The target is a bacterial Activator of Hsp90 ATPase homologue 1/2-like C-terminal domain-containing protein.

Target sequence: MWKAWTTERGIRSFFSPDCRVDFKVDGRFEIFFDTSAPEGLQGSEGMRILAMERERMFSFTWNAPPDNPAIRSQRTFVNVHLFPLSGTRTRLLFRNIGYGQGDEWRRALQYFKNAWGNVVLPRLMYYLENGQYDWENPPDLLDYRLYRAER

Starting nanobody, numbered sequentially along the chain: QVQLVESGGGSAQPGGSLRLSCAVSGSTDKIVKMGWFRQAPGKQRELVARIIRAGGRTNYADSVKGRFTISRDNGWNTVYLQSNSLKPEDSAVYYCNVVEVGGFPRILTDYWGQGTQVTVSS

Backbone model:
């Protein structure tokens, strides 16, 4: 779990194959989702690592995608907390915090619930159980989605 | 948005052949794989054949290996299923499927055709 979030190999295995990261406080945390787009519109450009506590906590800033320009210049943050349950099990607490008010922020909240809960975190779970996510022939991750089964 | 239209379905005798086509409208740049699924009455939809853009690899259901061949045109605007040595068990509605990747964080989206009936006489 810890190495998935705090190594380039880990990030490239579940988050995106394209990234520019420097694993230290105030280090770059730039995850690219569309490298064909102009610079600044490819992903999380300008995002930073806020805190690291070895094997316990990892925190970074995050921004809206380019299709929400009203709030893209503003930042939320993510806290990843790890709680050991046993020698082989760890509880993950994922929080994305710092949302503003208004219709644009409500739309962003719904977007990020899907993005984290149904895409990124399912890929992390797949990676931890099966190894490298295949970006060229992506598997179906429906059984890993956090929000679909509750409807 | 991608839209898919299947054609080439119909009736066949056992041992006969049909060639299914799926026309893809819209941009194909984000497509990572295409394929065919089928659903017989009372059964779950199942994969028949898939072609993966990276390397052009193909996957087939065991029940159709050696009898069916998936192919596509150079522009990924059409995917084909050549269905040979047809059996009554192949009777189903056949659906074209296209998978795209896009958006943040590289979201997968499935597109489905309306389906085309294949009926093989017993």

All structures and effects here were computed rather than measured, by comparing how predicted interfaces scored.

The first variant, Lys33→Leu + Phe104→Tyr + Pro105→Val, ranked worse than the starting nanobody. The binder's Lys33, in CDR1, had hydrogen-bonded to the target's Asn137 and Pro138 backbone, which a leucine side chain cannot do. In CDR3, Phe104 had rested against target Phe33, Pro65 and Pro66, and Pro105 against Ala115, Val119 and Val120. The variant could not be placed reliably, and no single swap could be blamed.

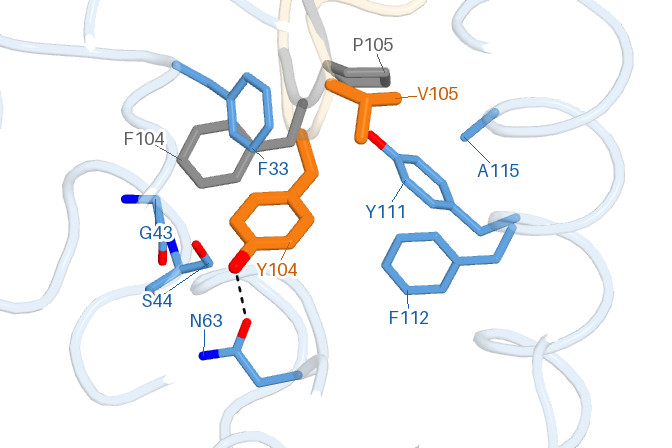
Phe104→Tyr and Pro105→Val near target Phe33, Tyr111 and Ala115, with old side chains in gray, new ones in orange and target residues in blue. Only one of the repeated predictions is pictured each time, with dashes for its possible hydrogen bonds; some don't hold up in repeat predictions, and the text doesn't count them.

Phe104→Tyr alone was computed to be unfavorable. It added only a hydroxyl to the ring beside the target's Gly43 and Pro65, but left no trustworthy pose to explain the decline.

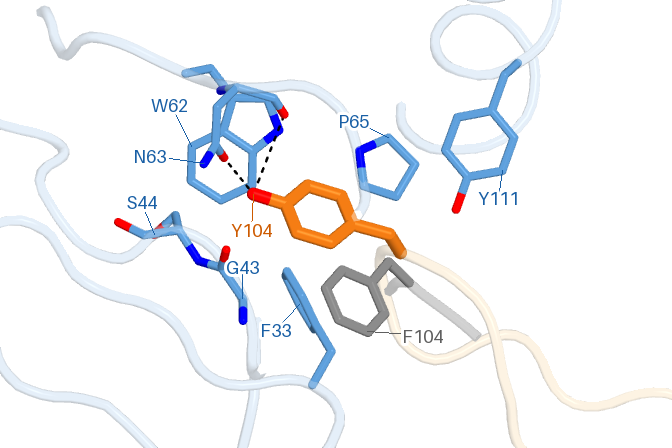
Phe104→Tyr with target Gly43, Trp62, Asn63 and Pro65.

With Pro105→Ile, the modelled interaction got weaker and the placement became uncertain. Isoleucine kept the hydrophobic character that matched the target's Val119 and Val120, so its branched shape or the loss of proline's backbone restraint may have mattered.

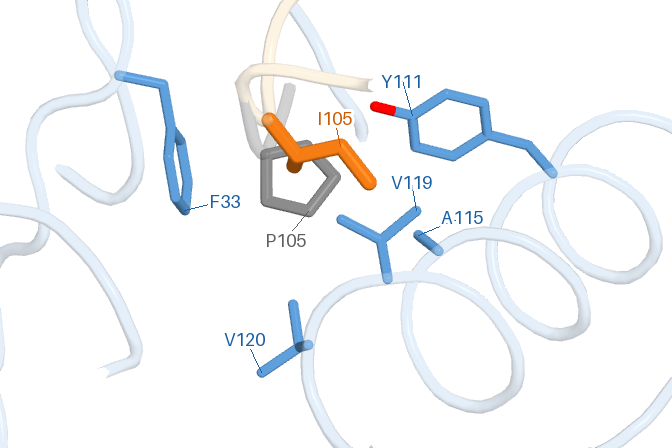
Pro105→Ile near target Phe33, Ala115, Val119 and Val120.

Lys30→Leu + Gly103→Phe + Arg106→His was inferior by the score. The binder's Lys30 and Gly103 had only grazed the target, while Arg106 had lain against its Pro17, Phe33 and Trp135. No dependable structure emerged to show what the replacements did.

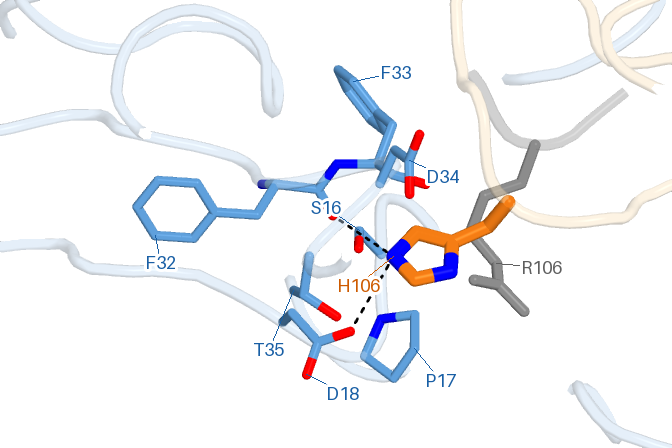
Arg106→His near target Ser16, Pro17 and Phe33.

Phe104→Ser + Ile107→Val + Leu108→Met was predicted to destabilize the complex. Serine removed the ring that had covered the target's Phe33, Pro65 and Pro66, a plausible cost. However, the other swaps altered neighbors of target Val119 and Pro138, and the pose was too uncertain to separate their effects.

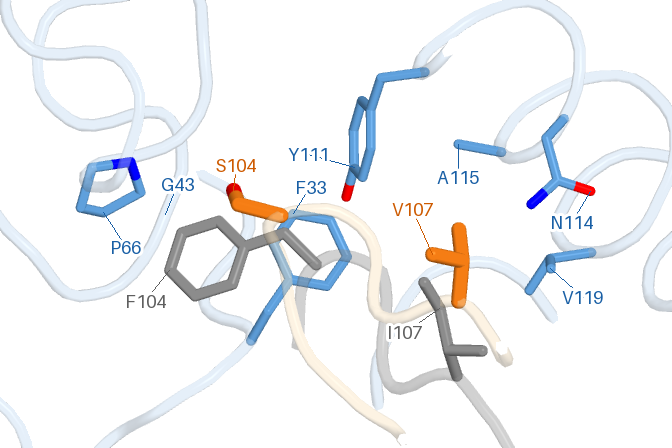
Phe104→Ser and Ile107→Val near target Phe33, Pro66 and Val119.

Phe104→Tyr + Pro105→Gln + Arg106→His ranked better and became the working design. The pose shifted, and the binder's Tyr104 now also reached target Trp62 and Phe112, hydrogen-bonding to Asn63, Arg72 and the backbones of Gly43 and Ser44. Gln105 extended farther than proline, meeting the target's Phe15, Phe112 and Trp116 and hydrogen-bonding to Trp62. His106 gained a hydrogen bond to target Ser16, although the binder lost some contact with Pro138.

Tyrosine alone had been unfavorable, so its value evidently depended on its neighbors. Perhaps the altered loop seated it where its hydroxyl could find partners.

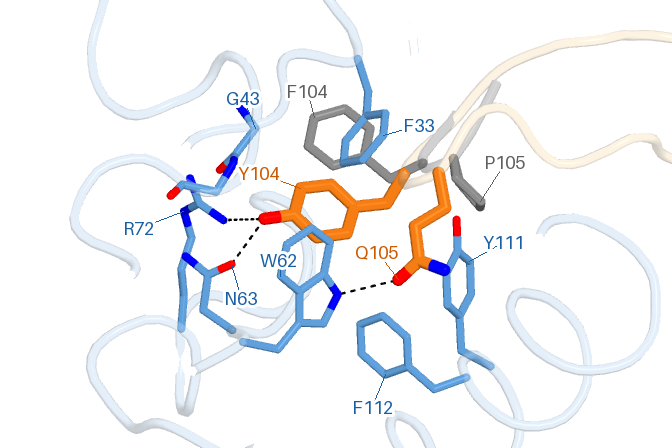
Phe104→Tyr and Pro105→Gln with target Gly43, Ser44, Trp62, Asn63 and Arg72.

Gln105→Phe left the ranking about the same and was not kept. The ring occupied the same aromatic pocket and added target Tyr111, but gave up the hydrogen bond to Trp62. Elsewhere, binder Tyr104 lost its bond to target Ser44, while binder Lys33 gained bonds to Asn137 and Pro138. Gains and losses apparently balanced.

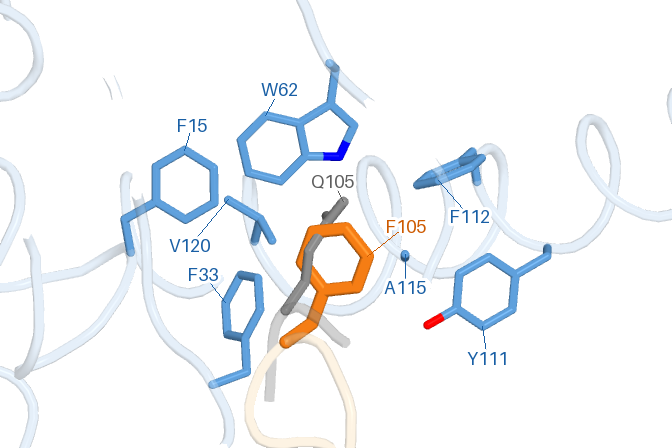
Gln105→Phe among target Phe15, Trp62, Tyr111 and Phe112.

Gln105→Ile was computed to be strongly unfavorable, with no credible pose. Since both glutamine and phenylalanine fitted, shape probably mattered more than polarity here. Isoleucine branches next to the backbone and may not reach as far toward the target's Phe15 and Trp62.

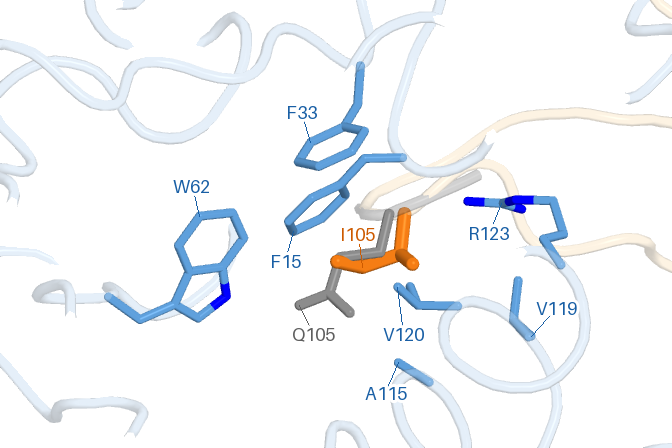
Gln105→Ile near target Phe15, Trp62 and Val120.

The modelled interaction got stronger with Leu108→Val, which joined the working design. Leucine had only brushed the target's Val119, and valine lightly touched both Val119 and Tyr133, too little to explain the gain. The binder's Lys33 did pick up hydrogen bonds to target Asn137 and the Pro138 backbone, hinting at an indirect effect.

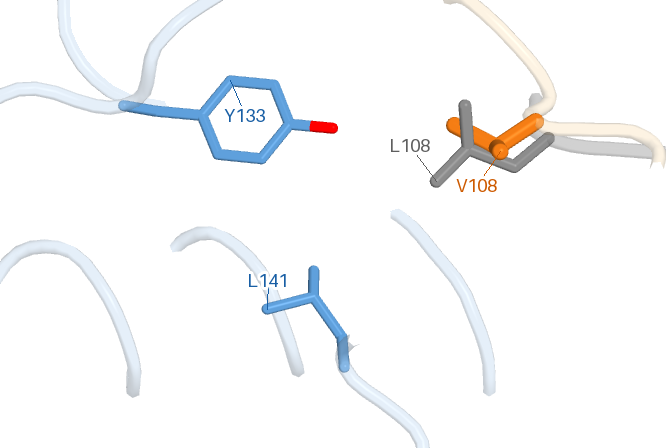
Leu108→Val near target Tyr133 and Leu141.

Tyr104→Ile ranked far worse and could not be positioned with confidence. Isoleucine offered neither a flat ring for the target's prolines and aromatics nor a hydroxyl for Asn63 and Arg72, and probably lost on both grounds.

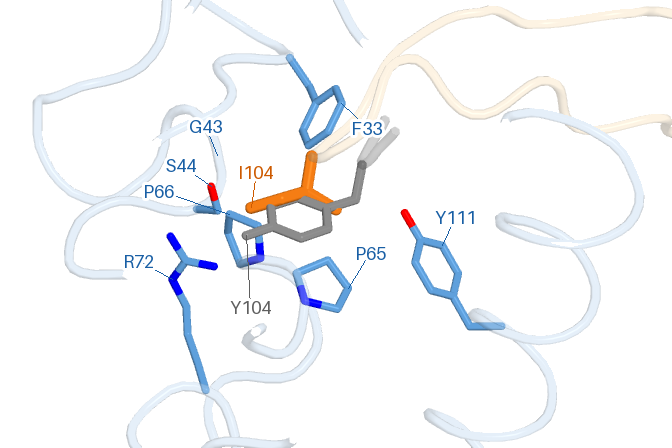
Tyr104→Ile near target Gly43, Pro65, Arg72 and Tyr111.

Gly103→Tyr + Tyr104→Arg + Ile107→Asn was far inferior by the score, and its pose was unreliable. It added bulk at a glycine, put a positive charge where tyrosine had bonded to the target's Arg72, and replaced hydrophobic contact with target Tyr111, Ala115 and Val119 by a polar group. Any of these could have hurt.

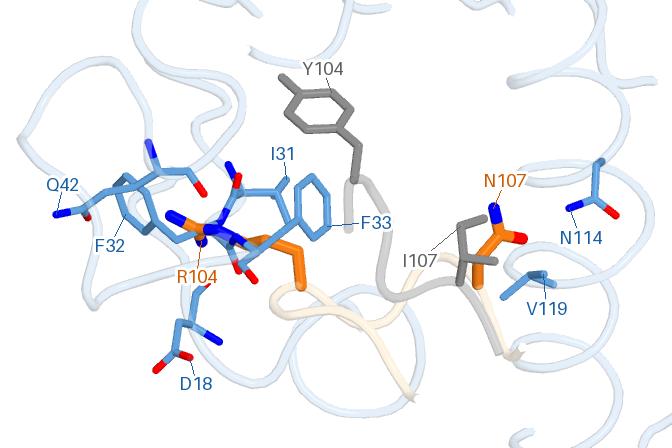
Tyr104→Arg and Ile107→Asn, laid onto the earlier design's pose, near target Phe33, Asn114 and Val119.

Val101→Tyr was predicted to destabilize the complex greatly. This CDR3 valine had only skimmed the target's Pro138. A large, rigid ring may not have fitted there, though no reliable structure confirmed a clash.

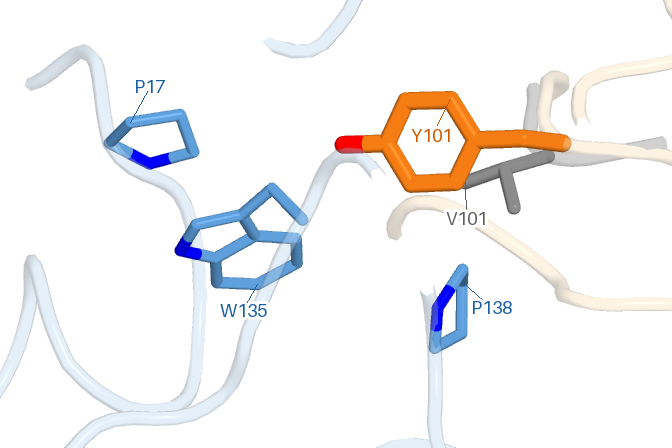
Val101→Tyr near target Pro17, Trp135 and Pro138.

Val101→Met was computed to be favorable and was carried forward. Methionine nestled against the target's Tyr133, Trp135 and Pro138, and binder Lys33 also settled against Pro138. A long, flexible side chain could apparently follow a surface that valine scarcely reached and tyrosine suited poorly.

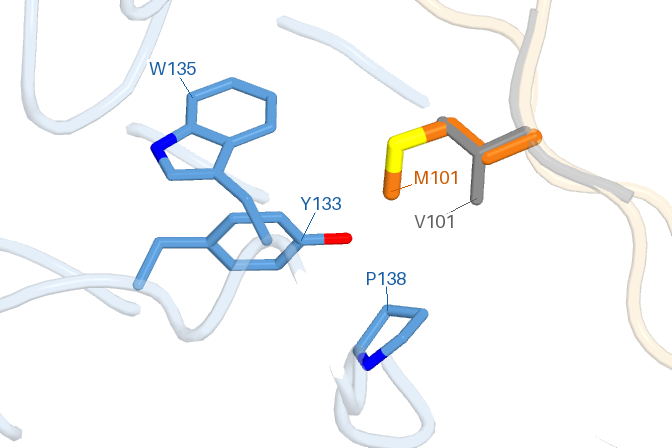
Val101→Met with target Tyr133, Trp135 and Pro138.

For Ile52→Val + Gly103→Arg + Tyr104→Trp, the modelled interaction got weaker. Val52, in CDR2, kept contact with the target's Asn137, and Arg103 formed a salt bridge with its Asp34. Trp104, however, lay toward target Leu41 and Gln42, without tyrosine's hydrogen bonds or its contacts with Trp62 and Phe112. Binder Gln105 also lost its bond to Trp62. The new salt bridge seemingly could not offset a less well filled pocket.

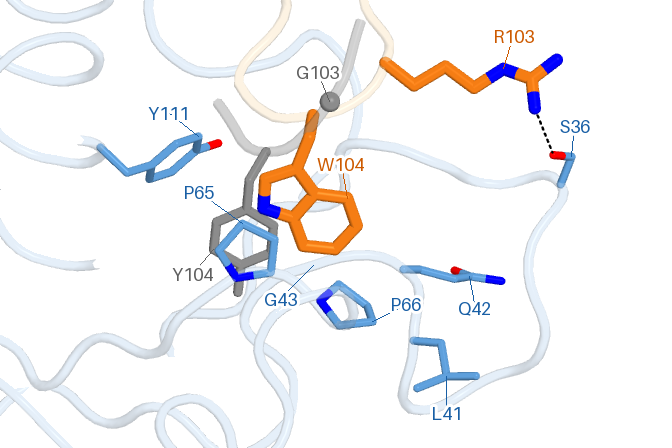
Tyr104→Trp and Gly103→Arg near target Leu41, Gln42, Pro65 and Pro66.

Met101→Ile + Tyr104→Phe + His106→Arg ranked worse. Phe104 touched the same target residues as tyrosine but made none of its side-chain hydrogen bonds. Ile101 no longer reached the target's Tyr133, and Arg106 gained contact with Pro17 but lost the bond to Ser16. Each loss may have contributed.

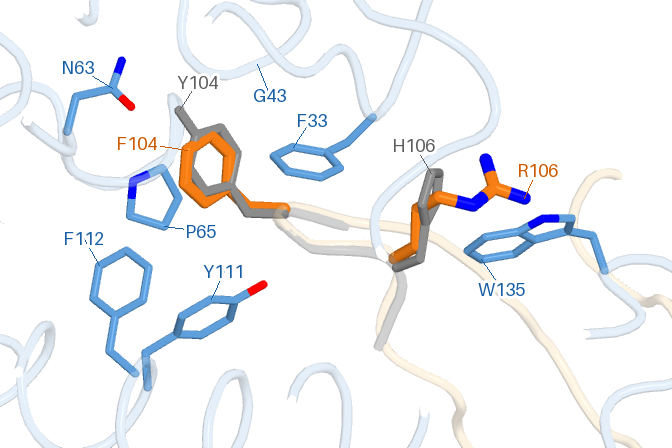
Tyr104→Phe and His106→Arg near target Phe33, Asn63, Tyr111 and Trp135.

Arg50→Tyr was essentially neutral by the score and was not adopted. The CDR2 arginine had hardly met the target's Asn137, whereas tyrosine leaned on it and formed a hydrogen bond. The extra contact brought no clear predicted benefit.

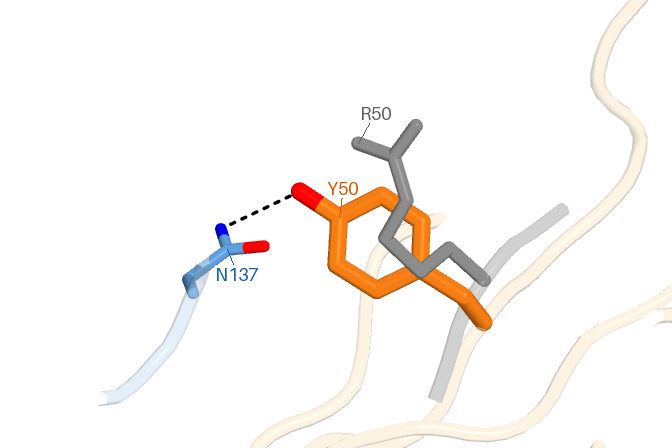
Arg50→Tyr beside target Asn137.

The best design overall carried Val101→Met + Phe104→Tyr + Pro105→Gln + Arg106→His + Leu108→Val, all in CDR3. It ranked far better than the start, and its interface was predicted with moderate confidence.

Final sequence: QVQLVESGGGSAQPGGSLRLSCAVSGSTDKIVKMGWFRQAPGKQRELVARIIRAGGRTNYADSVKGRFTISRDNGWNTVYLQSNSLKPEDSAVYYCNVVEMGGYQHIVTDYWGQGTQVTVSS

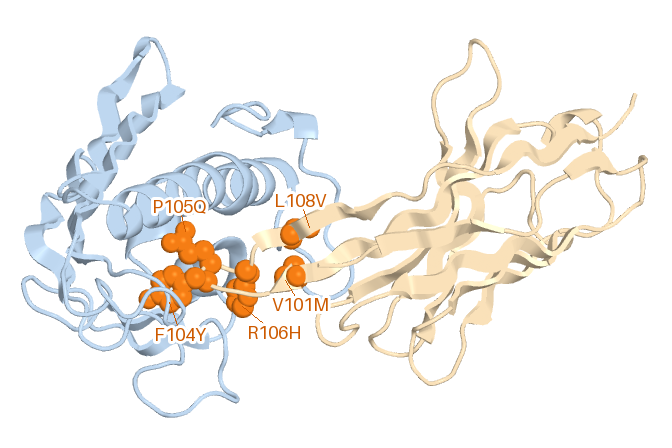
The final complex, with the target in pale blue, the binder in pale orange and the changed side chains as orange spheres.

For this target, the predictions favored an interface carried by binder positions 104 to 106, taken together. Position 104 did best as tyrosine, with its ring among the target's Phe33, Pro65 and Tyr111 and hydrogen bonds to Asn63 and Arg72, but only with suitable neighbors. Position 105 suited glutamine or phenylalanine, reaching the aromatic pocket around target Trp62. Histidine at 106 bonded to target Ser16, though its contribution was never isolated.

Around that core, the predictions favored flexible, hydrophobic methionine at 101 and the smaller valine at 108. The binder's Ile107 covered target Ala115 and Val119, while its Lys33 bonded to Asn137 and Pro138. The clearest things to avoid were isoleucine at 104 or 105 and tyrosine at 101, and every combination that put something other than tyrosine at 104 also ranked worse.